Q: What chemical problem does this site on the MoaD family protein from Ferroglobus pose?

A: It mixes greasy side chains with acidic and basic ones, so a binder must cover nonpolar surface without stranding charges away from water. Every structure and change in binding here comes from prediction, not measurement.

Q: The target is: MIKLIVFVKYLGYFSQIIGKREEKVSLDKGATVEVLLQNLAKKYGRKFEEAVASRAFRSAVILVNGEQADMKRKLNHGDNVVISFPMGGGSLRVCPRN

The starting minibinder is: SSSSESLLAAVFLIFMIIVKRSRELGIKVLRIALGPGASDEEAEEIVEEFLSSDRGGYVLAKYLSDEQLERLYDVAREAYIEYERSQ

Folding the sequences together gives this model.
């Protein structure tokens, strides 16, 4: 299989910024968590960038099939990836249009 | 440790955003994070490796201590905010 499909779930503040709870993401075979994050940054642009620049982002957690994963973790077809940021109750910049 | 992996992911993403906006800004930000003993050439070489690698987070972890990674996140975040303000 030349492509992988992974199922991404967004929890907490990131879900609010992205505007969805989950999606399928198609990646090239051999893709890592890092490649997935690059894909999401490209797809969501400024919304993703604002989430990353929030003070809460340092506490981000990435799980692959329930296990905490580093960016070197290779993904397999059908993997479940959870991206969770702590709920940002602070004074983060509000997107001008929802 | 899990907090070290969270830090590295955070730093990777903010630095990637900065470098994609401006390679020169990425070099300046990284130079600051490395500290007063570092040269612009050292920072530039690391940025070049970061851009050419499919493992950019590994590149950062290879050259920066946890303390320098913390500093890189803070400086890169501030640079992002300033860049957005000035556009």
């Amino acid at each position: 299989m030349i492509k992988l499909i992974v199922f991404v779930k967004y929890l907490g503040y990131f879900s609010q910024i992205i505007g969805k709870r989950e999606e399928k993401v198609s990646l090239d075979k051999g893709a890592t968590v890092e490649v997935l994050l690059q894909n999401l940054a490209k797809k969501y642009g400024r919304k993703f960038e604002e989430a990353v620049a929030s003070r809460a982002f340092r506490s981000a957690v990435i799980l692959v099939n329930g296990e905490q994963a580093d960016m070197k973790r290779k993904l397999n077809h059908g993997d479940n990836v959870v991206i969770s940021f702590p709920m940002g109750g602070g004074s983060l910049r509000v997107c001008p249009r929802n | 440790s899990s907090s070290s992996e969270s830090l590295l992911a955070a730093v990777f993403l903010i630095f990637m955003i900065i470098v994609k906006r401006s390679r020169e800004l990425g070099i300046k930000v990284l130079r600051i994070a490395l500290g007063p003993g570092a040269s612009d050439e050292e920072a530039e070489e690391i940025v070049e490796e970061f851009l050419s690698s499919d493992r950019g987070g590994y590149v950062l972890a290879k050259y920066l201590s946890d303390e320098q990674l913390e500093r890189l996140y803070d400086v890169a975040r501030e640079a992002y905010i300033e860049y957005e303000r000035s556009q």

Design 1 puts E5K and A9Y in the binder's first helix. Does predicted binding go down?

A: The start has no reliable placement, so the old residues have no known partners. Predicted binding goes up, and this becomes the parent, the design that later mutations build on. Lys5 rests against target Gln68. Tyr9 lies on target Ile62, Asp70 and Met71 and hydrogen-bonds to the Ala69 backbone. Either mutation may help seat the helix.

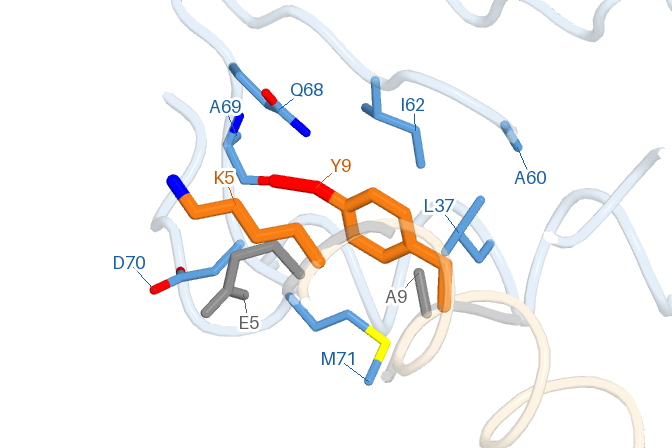
A9Y and E5K near target Ile62, Gln68, Ala69 and Met71, with old side chains gray, new ones orange and target residues blue. Here and below, any dashes link polar atoms that lie close in one sampled model; some don't hold up in repeat predictions, and the text doesn't count them.

Q: Do F12Y, G56S and Y58E, in design 2, compromise binding?

A: Phe12 lies against target Glu34, Gln38 and Met71, the Gly56 backbone hydrogen-bonds to Glu34, and Tyr58 grazes target Lys72. The prediction is an improvement, so all three stay. Tyr12 hydrogen-bonds to Glu34 and Gln38, Ser56 adds a bond to Glu34, and Glu58 forms a salt bridge with Lys72. Each plausibly suits this polar edge, though their shares are unknown.

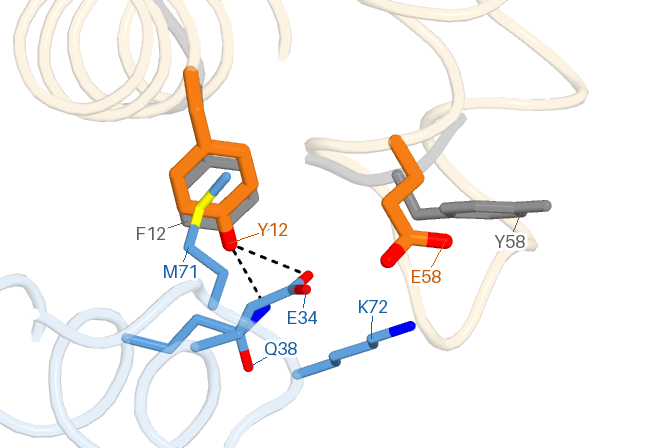
F12Y and Y58E beside target Glu34, Gln38, Met71 and Lys72.

Q: Would I regret ordering design 3, with A10R and L30M?

A: Ala10 touches target Phe57, while Leu30 has no lasting partner. No, modelled binding improves, giving a new parent. Arg10 reaches along target Phe57 and Arg58 and hydrogen-bonds to the latter's backbone, although binder Glu70 loses its salt bridge to that arginine. Met30 also lacks a partner, making Arg10 the likelier, but unproven, cause.

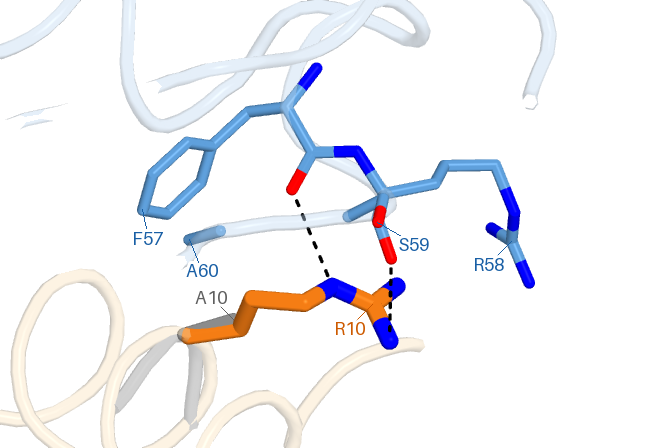
A10R beside target Phe57, Arg58, Ser59 and Ala60.

Q: Good or bad for binding: Y9V, in design 4?

A: Tyr9 now covers target Val33, Leu37, Ile62 and Ala69 through Met71, hydrogen-bonding to the backbone of that last stretch. The prediction is neither good nor bad, so the parent stays. Val9 retains only Ile62 and Met71. Perhaps that nonpolar contact suffices, but the contacts don't explain why losing the rest costs so little.

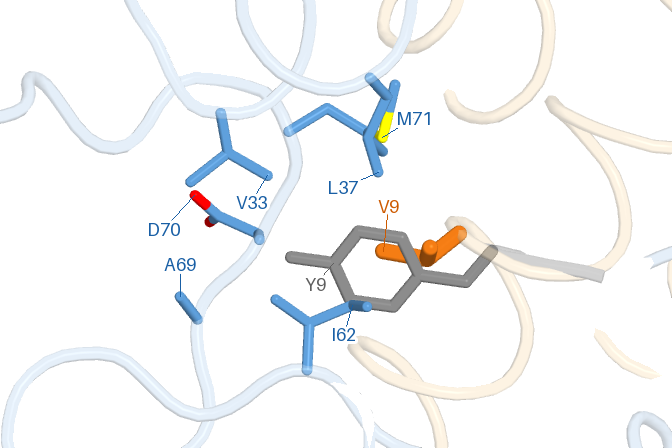
Y9V among target Val33, Leu37, Ile62 and Met71.

Q: What would you expect from L13A, in design 5?

A: Leu13 nestles against target Leu37, Phe48, Val52 and Phe57. Expect much weaker binding; leucine stays. Ala13 reaches only Val52 and Phe57, and binder Ser6 and Tyr9 lose contacts too. The short side chain probably leaves a hollow in this hydrophobic patch.

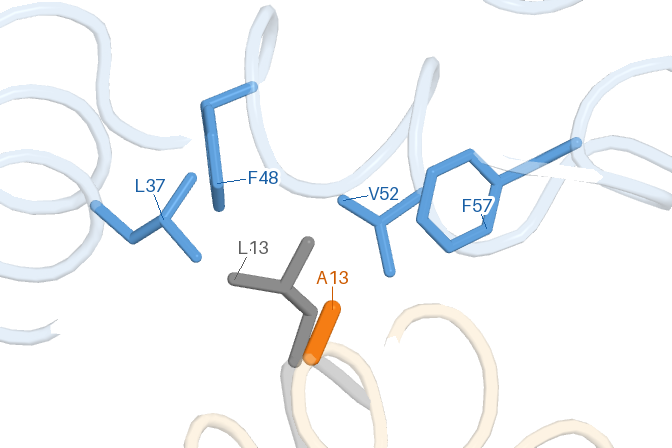
L13A facing target Leu37, Phe48, Val52 and Phe57.

Q: After E58Q, in design 6, does binding drop?

A: Binder Glu58 sits against target Lys72. Yes, predicted binding drops, so glutamate stays. Gln58 still touches the lysine and is similar in size, which suggests that the negative charge matters.

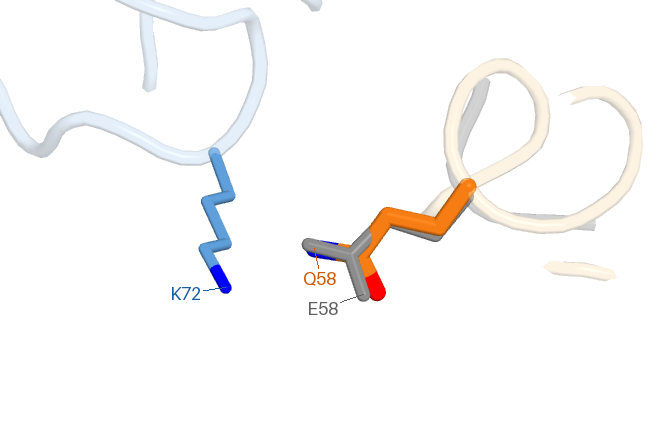
E58Q next to target Lys72.

Q: Does design 7, with L13F, I14F and R55E, compromise binding?

A: Leu13 occupies the hydrophobic patch, Ile14 touches target Val52 and Ala53, and binder Arg55 brushes target Glu34 and Lys72. Yes, severely in the prediction, and none is kept. No dependable complex emerges. Two adjacent rings may crowd the patch, but the charge reversal could also contribute.

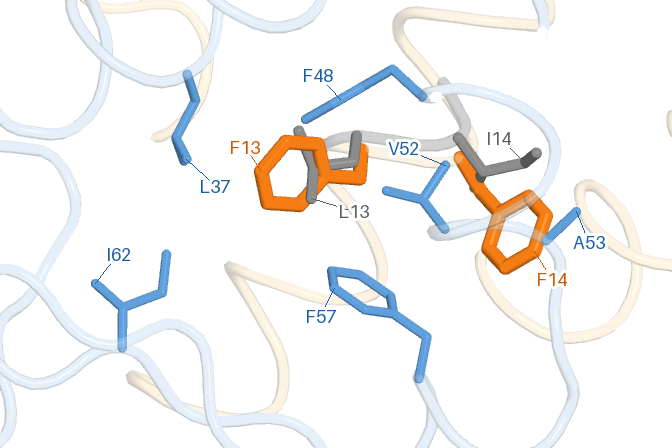
L13F and I14F with target Leu37, Phe48, Val52, Ala53 and Phe57.

Q: Is design 8, with R21I, D74N and R77Y, an order I'd regret?

A: Arg21 forms a salt bridge with target Glu49, near target Arg46. Asp74 skims target Arg58, and Arg77 rests on target Ala53, hydrogen-bonding to its backbone. Probably, since computed binding gets far worse and the parent stands. Ile21 loses touch, Tyr77 makes only glancing contacts, and Asn74 hydrogen-bonds to Arg58. Binder Lys20 picks up Glu49, but that apparently cannot offset the losses.

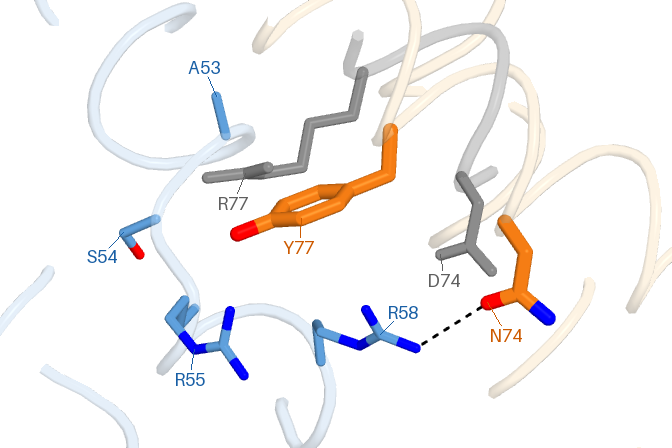
R77Y and D74N near target Ala53, Ser54, Arg55 and Arg58.

Q: Are E58W and R77Y, in design 9, good or bad?

A: Binder Glu58 meets target Lys72, and Arg77 holds target Ala53. Very bad, by prediction, so both are dropped. The binder has no trustworthy placement. Trading two charged contacts for bulky rings may be responsible, though neither mutation is isolated.

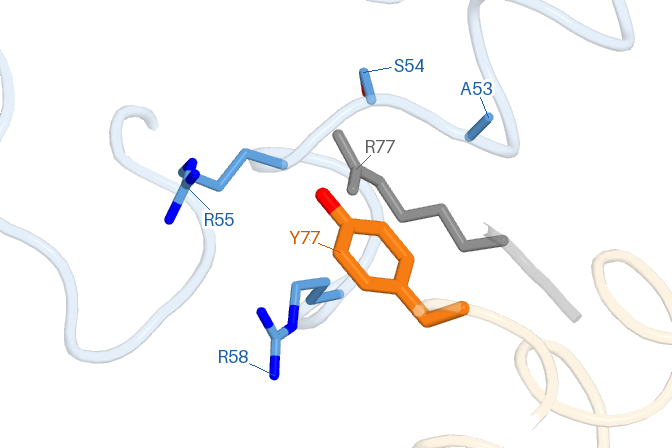
R77Y near target Ala53, Ser54, Arg55 and Arg58.

Q: What should I expect of I14M, in design 10?

A: Ile14 lies on target Val52 and Ala53. Binding is predicted to strengthen, making this the parent. Met14 keeps both partners, while binder Leu13 gains target Phe85 and Met16 gains target Gln38. An unbranched, flexible side chain may let the helix settle more closely.

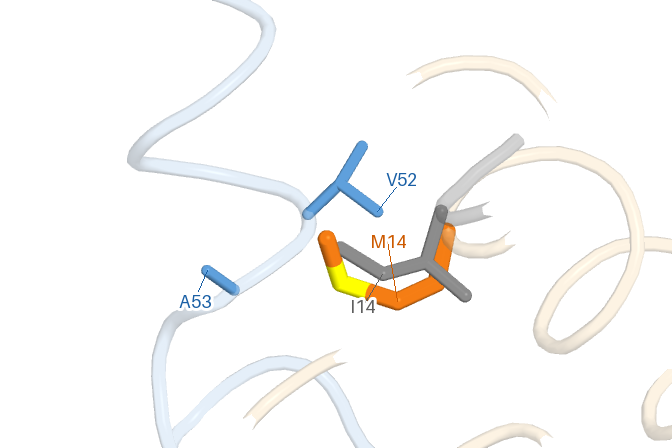
I14M against target Val52 and Ala53.

Q: With S6A and M16F, in design 11, does binding fall?

A: Ser6 hydrogen-bonds to the backbone of target Ala60, and Met16 leans on target Gln38. Yes, modelled binding falls, and neither stays. Ala6 has no hydroxyl for that bond, Phe16 still meets Gln38, and Leu13 loses Phe85. The missing bond or the stiffer ring could be to blame.

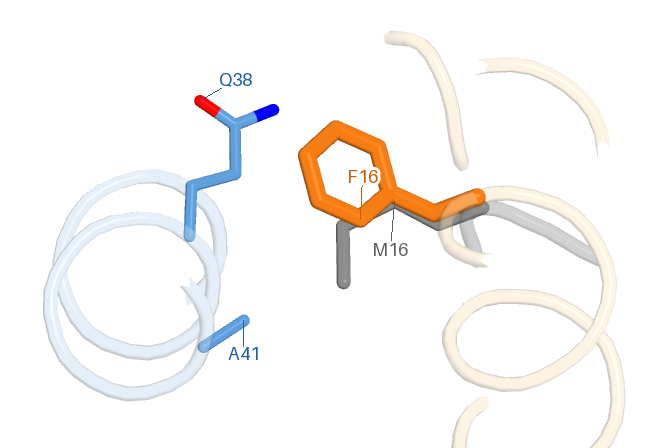
M16F beside target Gln38 and Ala41.

Q: Do R10N and Y12F compromise binding in design 12?

A: Arg10 lies along target Phe57 and Arg58, bonding to both backbones, and Tyr12 hydrogen-bonds to target Glu34 and Gln38. Yes, the predicted loss is large, so the parent holds. Asn10 bonds to the target backbone at Arg58 and Ala60 but leaves Phe57. Phe12 keeps its packing without the hydrogen bonds. Shorter reach and the absent hydroxyl may both matter.

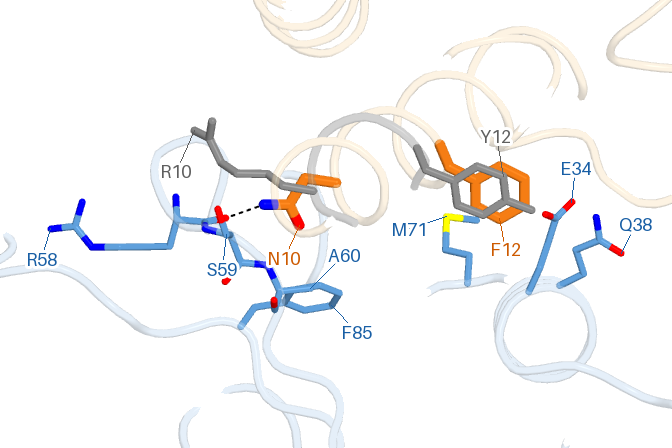
R10N and Y12F with target Glu34, Gln38, Arg58, Ala60 and Met71.

Q: Would ordering design 13, with S2M, L8K and Y12L, be a mistake?

A: Ser2 grazes target Gln68, Leu8 covers target Met71, and Tyr12 bonds to Glu34 and Gln38. Probably, as expected binding is much worse; all are discarded. Met2 finds no lasting partner, Lys8 hardly reaches Met71, and Leu12 packs without hydrogen-bonding. Poorer cover of Met71 and the lost bonds are plausible causes.

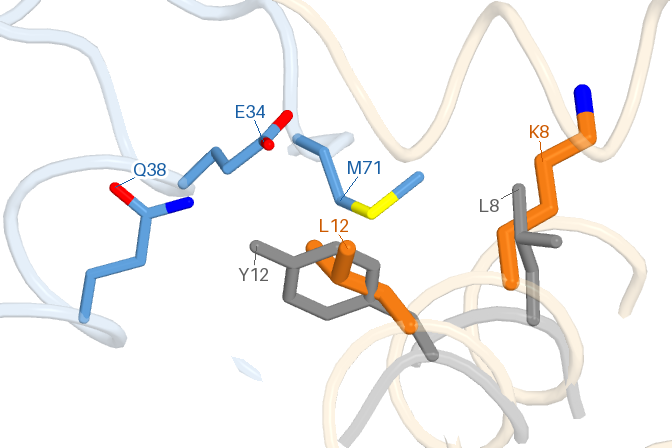
Y12L and L8K near target Glu34, Gln38 and Met71.

Q: Good or bad: M14F, Y73F and Y80M, in design 14?

A: Met14 touches target Val52 and Ala53. Tyr73 lies on target Phe57 and hydrogen-bonds to the Val52 backbone, while Tyr80 bonds to target Glu49. The prediction is very bad, leaving the parent unchanged. No credible complex forms, perhaps because two hydroxyls vanish while a rigid ring enters position 14.

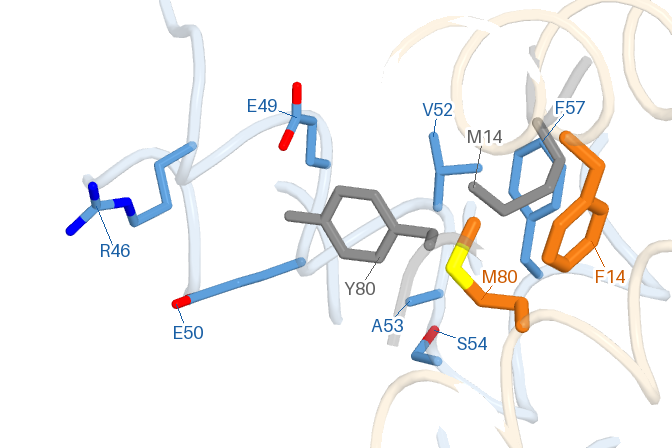
M14F and Y80M near target Glu49, Val52, Ala53 and Phe57.

Q: What would K20R and R21K do in design 15?

A: Lys20 brushes target Gln38, and Arg21 pairs with target Glu49 while close to target Arg46. They are expected to strengthen binding, and both carry forward. Arg20 lightly touches target Gln38, Ala41 and Lys42. Lys21 keeps the salt bridge without that close approach to Arg46, which may ease repulsion.

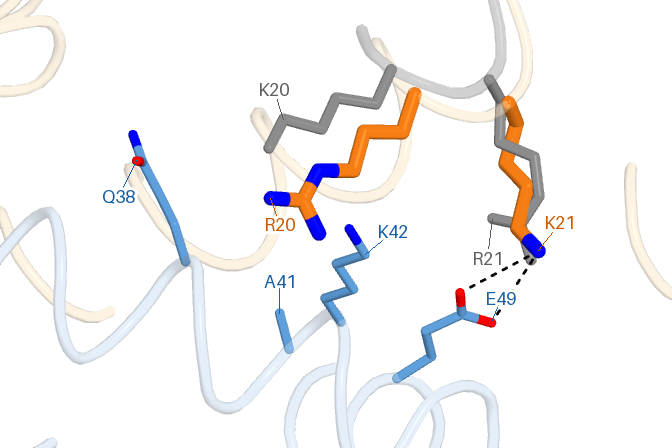
K20R and R21K with target Gln38, Ala41, Lys42 and Glu49.

Q: Does binding decline after Y12D and L13I, in design 16?

A: Tyr12 bonds to target Glu34 and Gln38, and Leu13 contacts target Leu37, Phe48 and Val52. Yes, predicted binding declines steeply, so neither is kept. The binder's placement becomes uncertain. Aspartate could repel Glu34, and isoleucine, branched near the backbone, may fit the patch poorly.

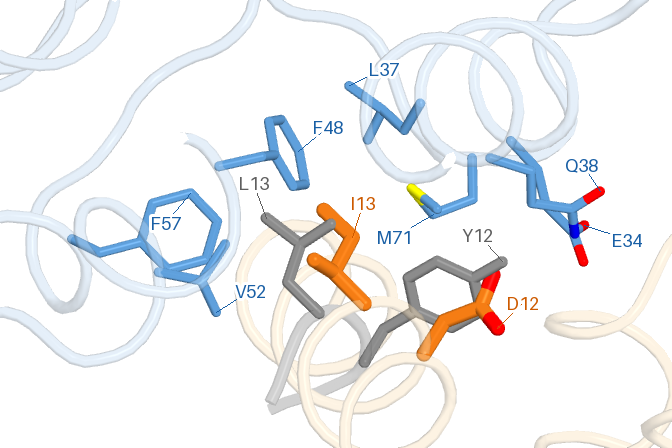
Y12D and L13I facing target Glu34, Leu37, Gln38, Phe48 and Val52.

Q: Which design comes out best overall?

A: Design 15, predicted to bind far better than the start, with a confidently modelled interface: SSSSKSLLYRVYLMFMIIVRKSRELGIKVMRIALGPGASDEEAEEIVEEFLSSDRSGEVLAKYLSDEQLERLYDVAREAYIEYERSQ

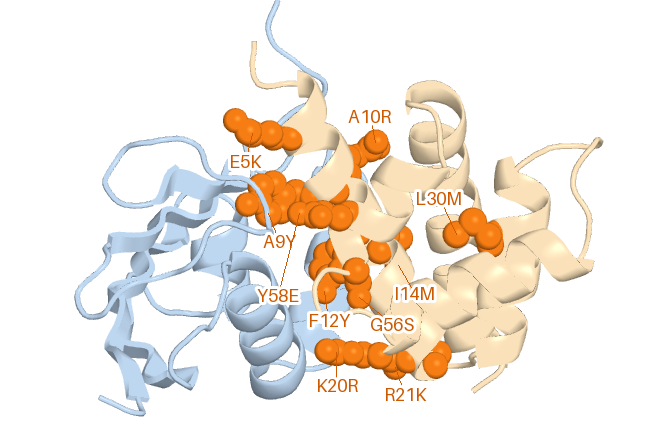
The final complex, with the target pale blue, the binder pale orange and side chains that differ from the start as orange spheres.

Q: What does this target want from a binder?

A: The predictions favor a helix with a nonpolar center: Leu13 against target Leu37, Phe48 and Val52, flanked by flexible Met14 and by Ile17. Position 9 covers target Ile62 and Met71, with tyrosine or valine doing about equally well. At the rim, they favor a negative charge at binder position 58, facing target Lys72.

Less certainly, because these changed only in groups, they favor Tyr12 bonding to target Glu34 and Gln38, Lys21 and Tyr80 meeting target Glu49, and Ser6, Arg10, Tyr73 and Arg77 bonding to the target's backbone. They argue against shrinking Leu13 or neutralizing Glu58 and, more tentatively, against rings at positions 13 and 14 or removing the rim's hydroxyls.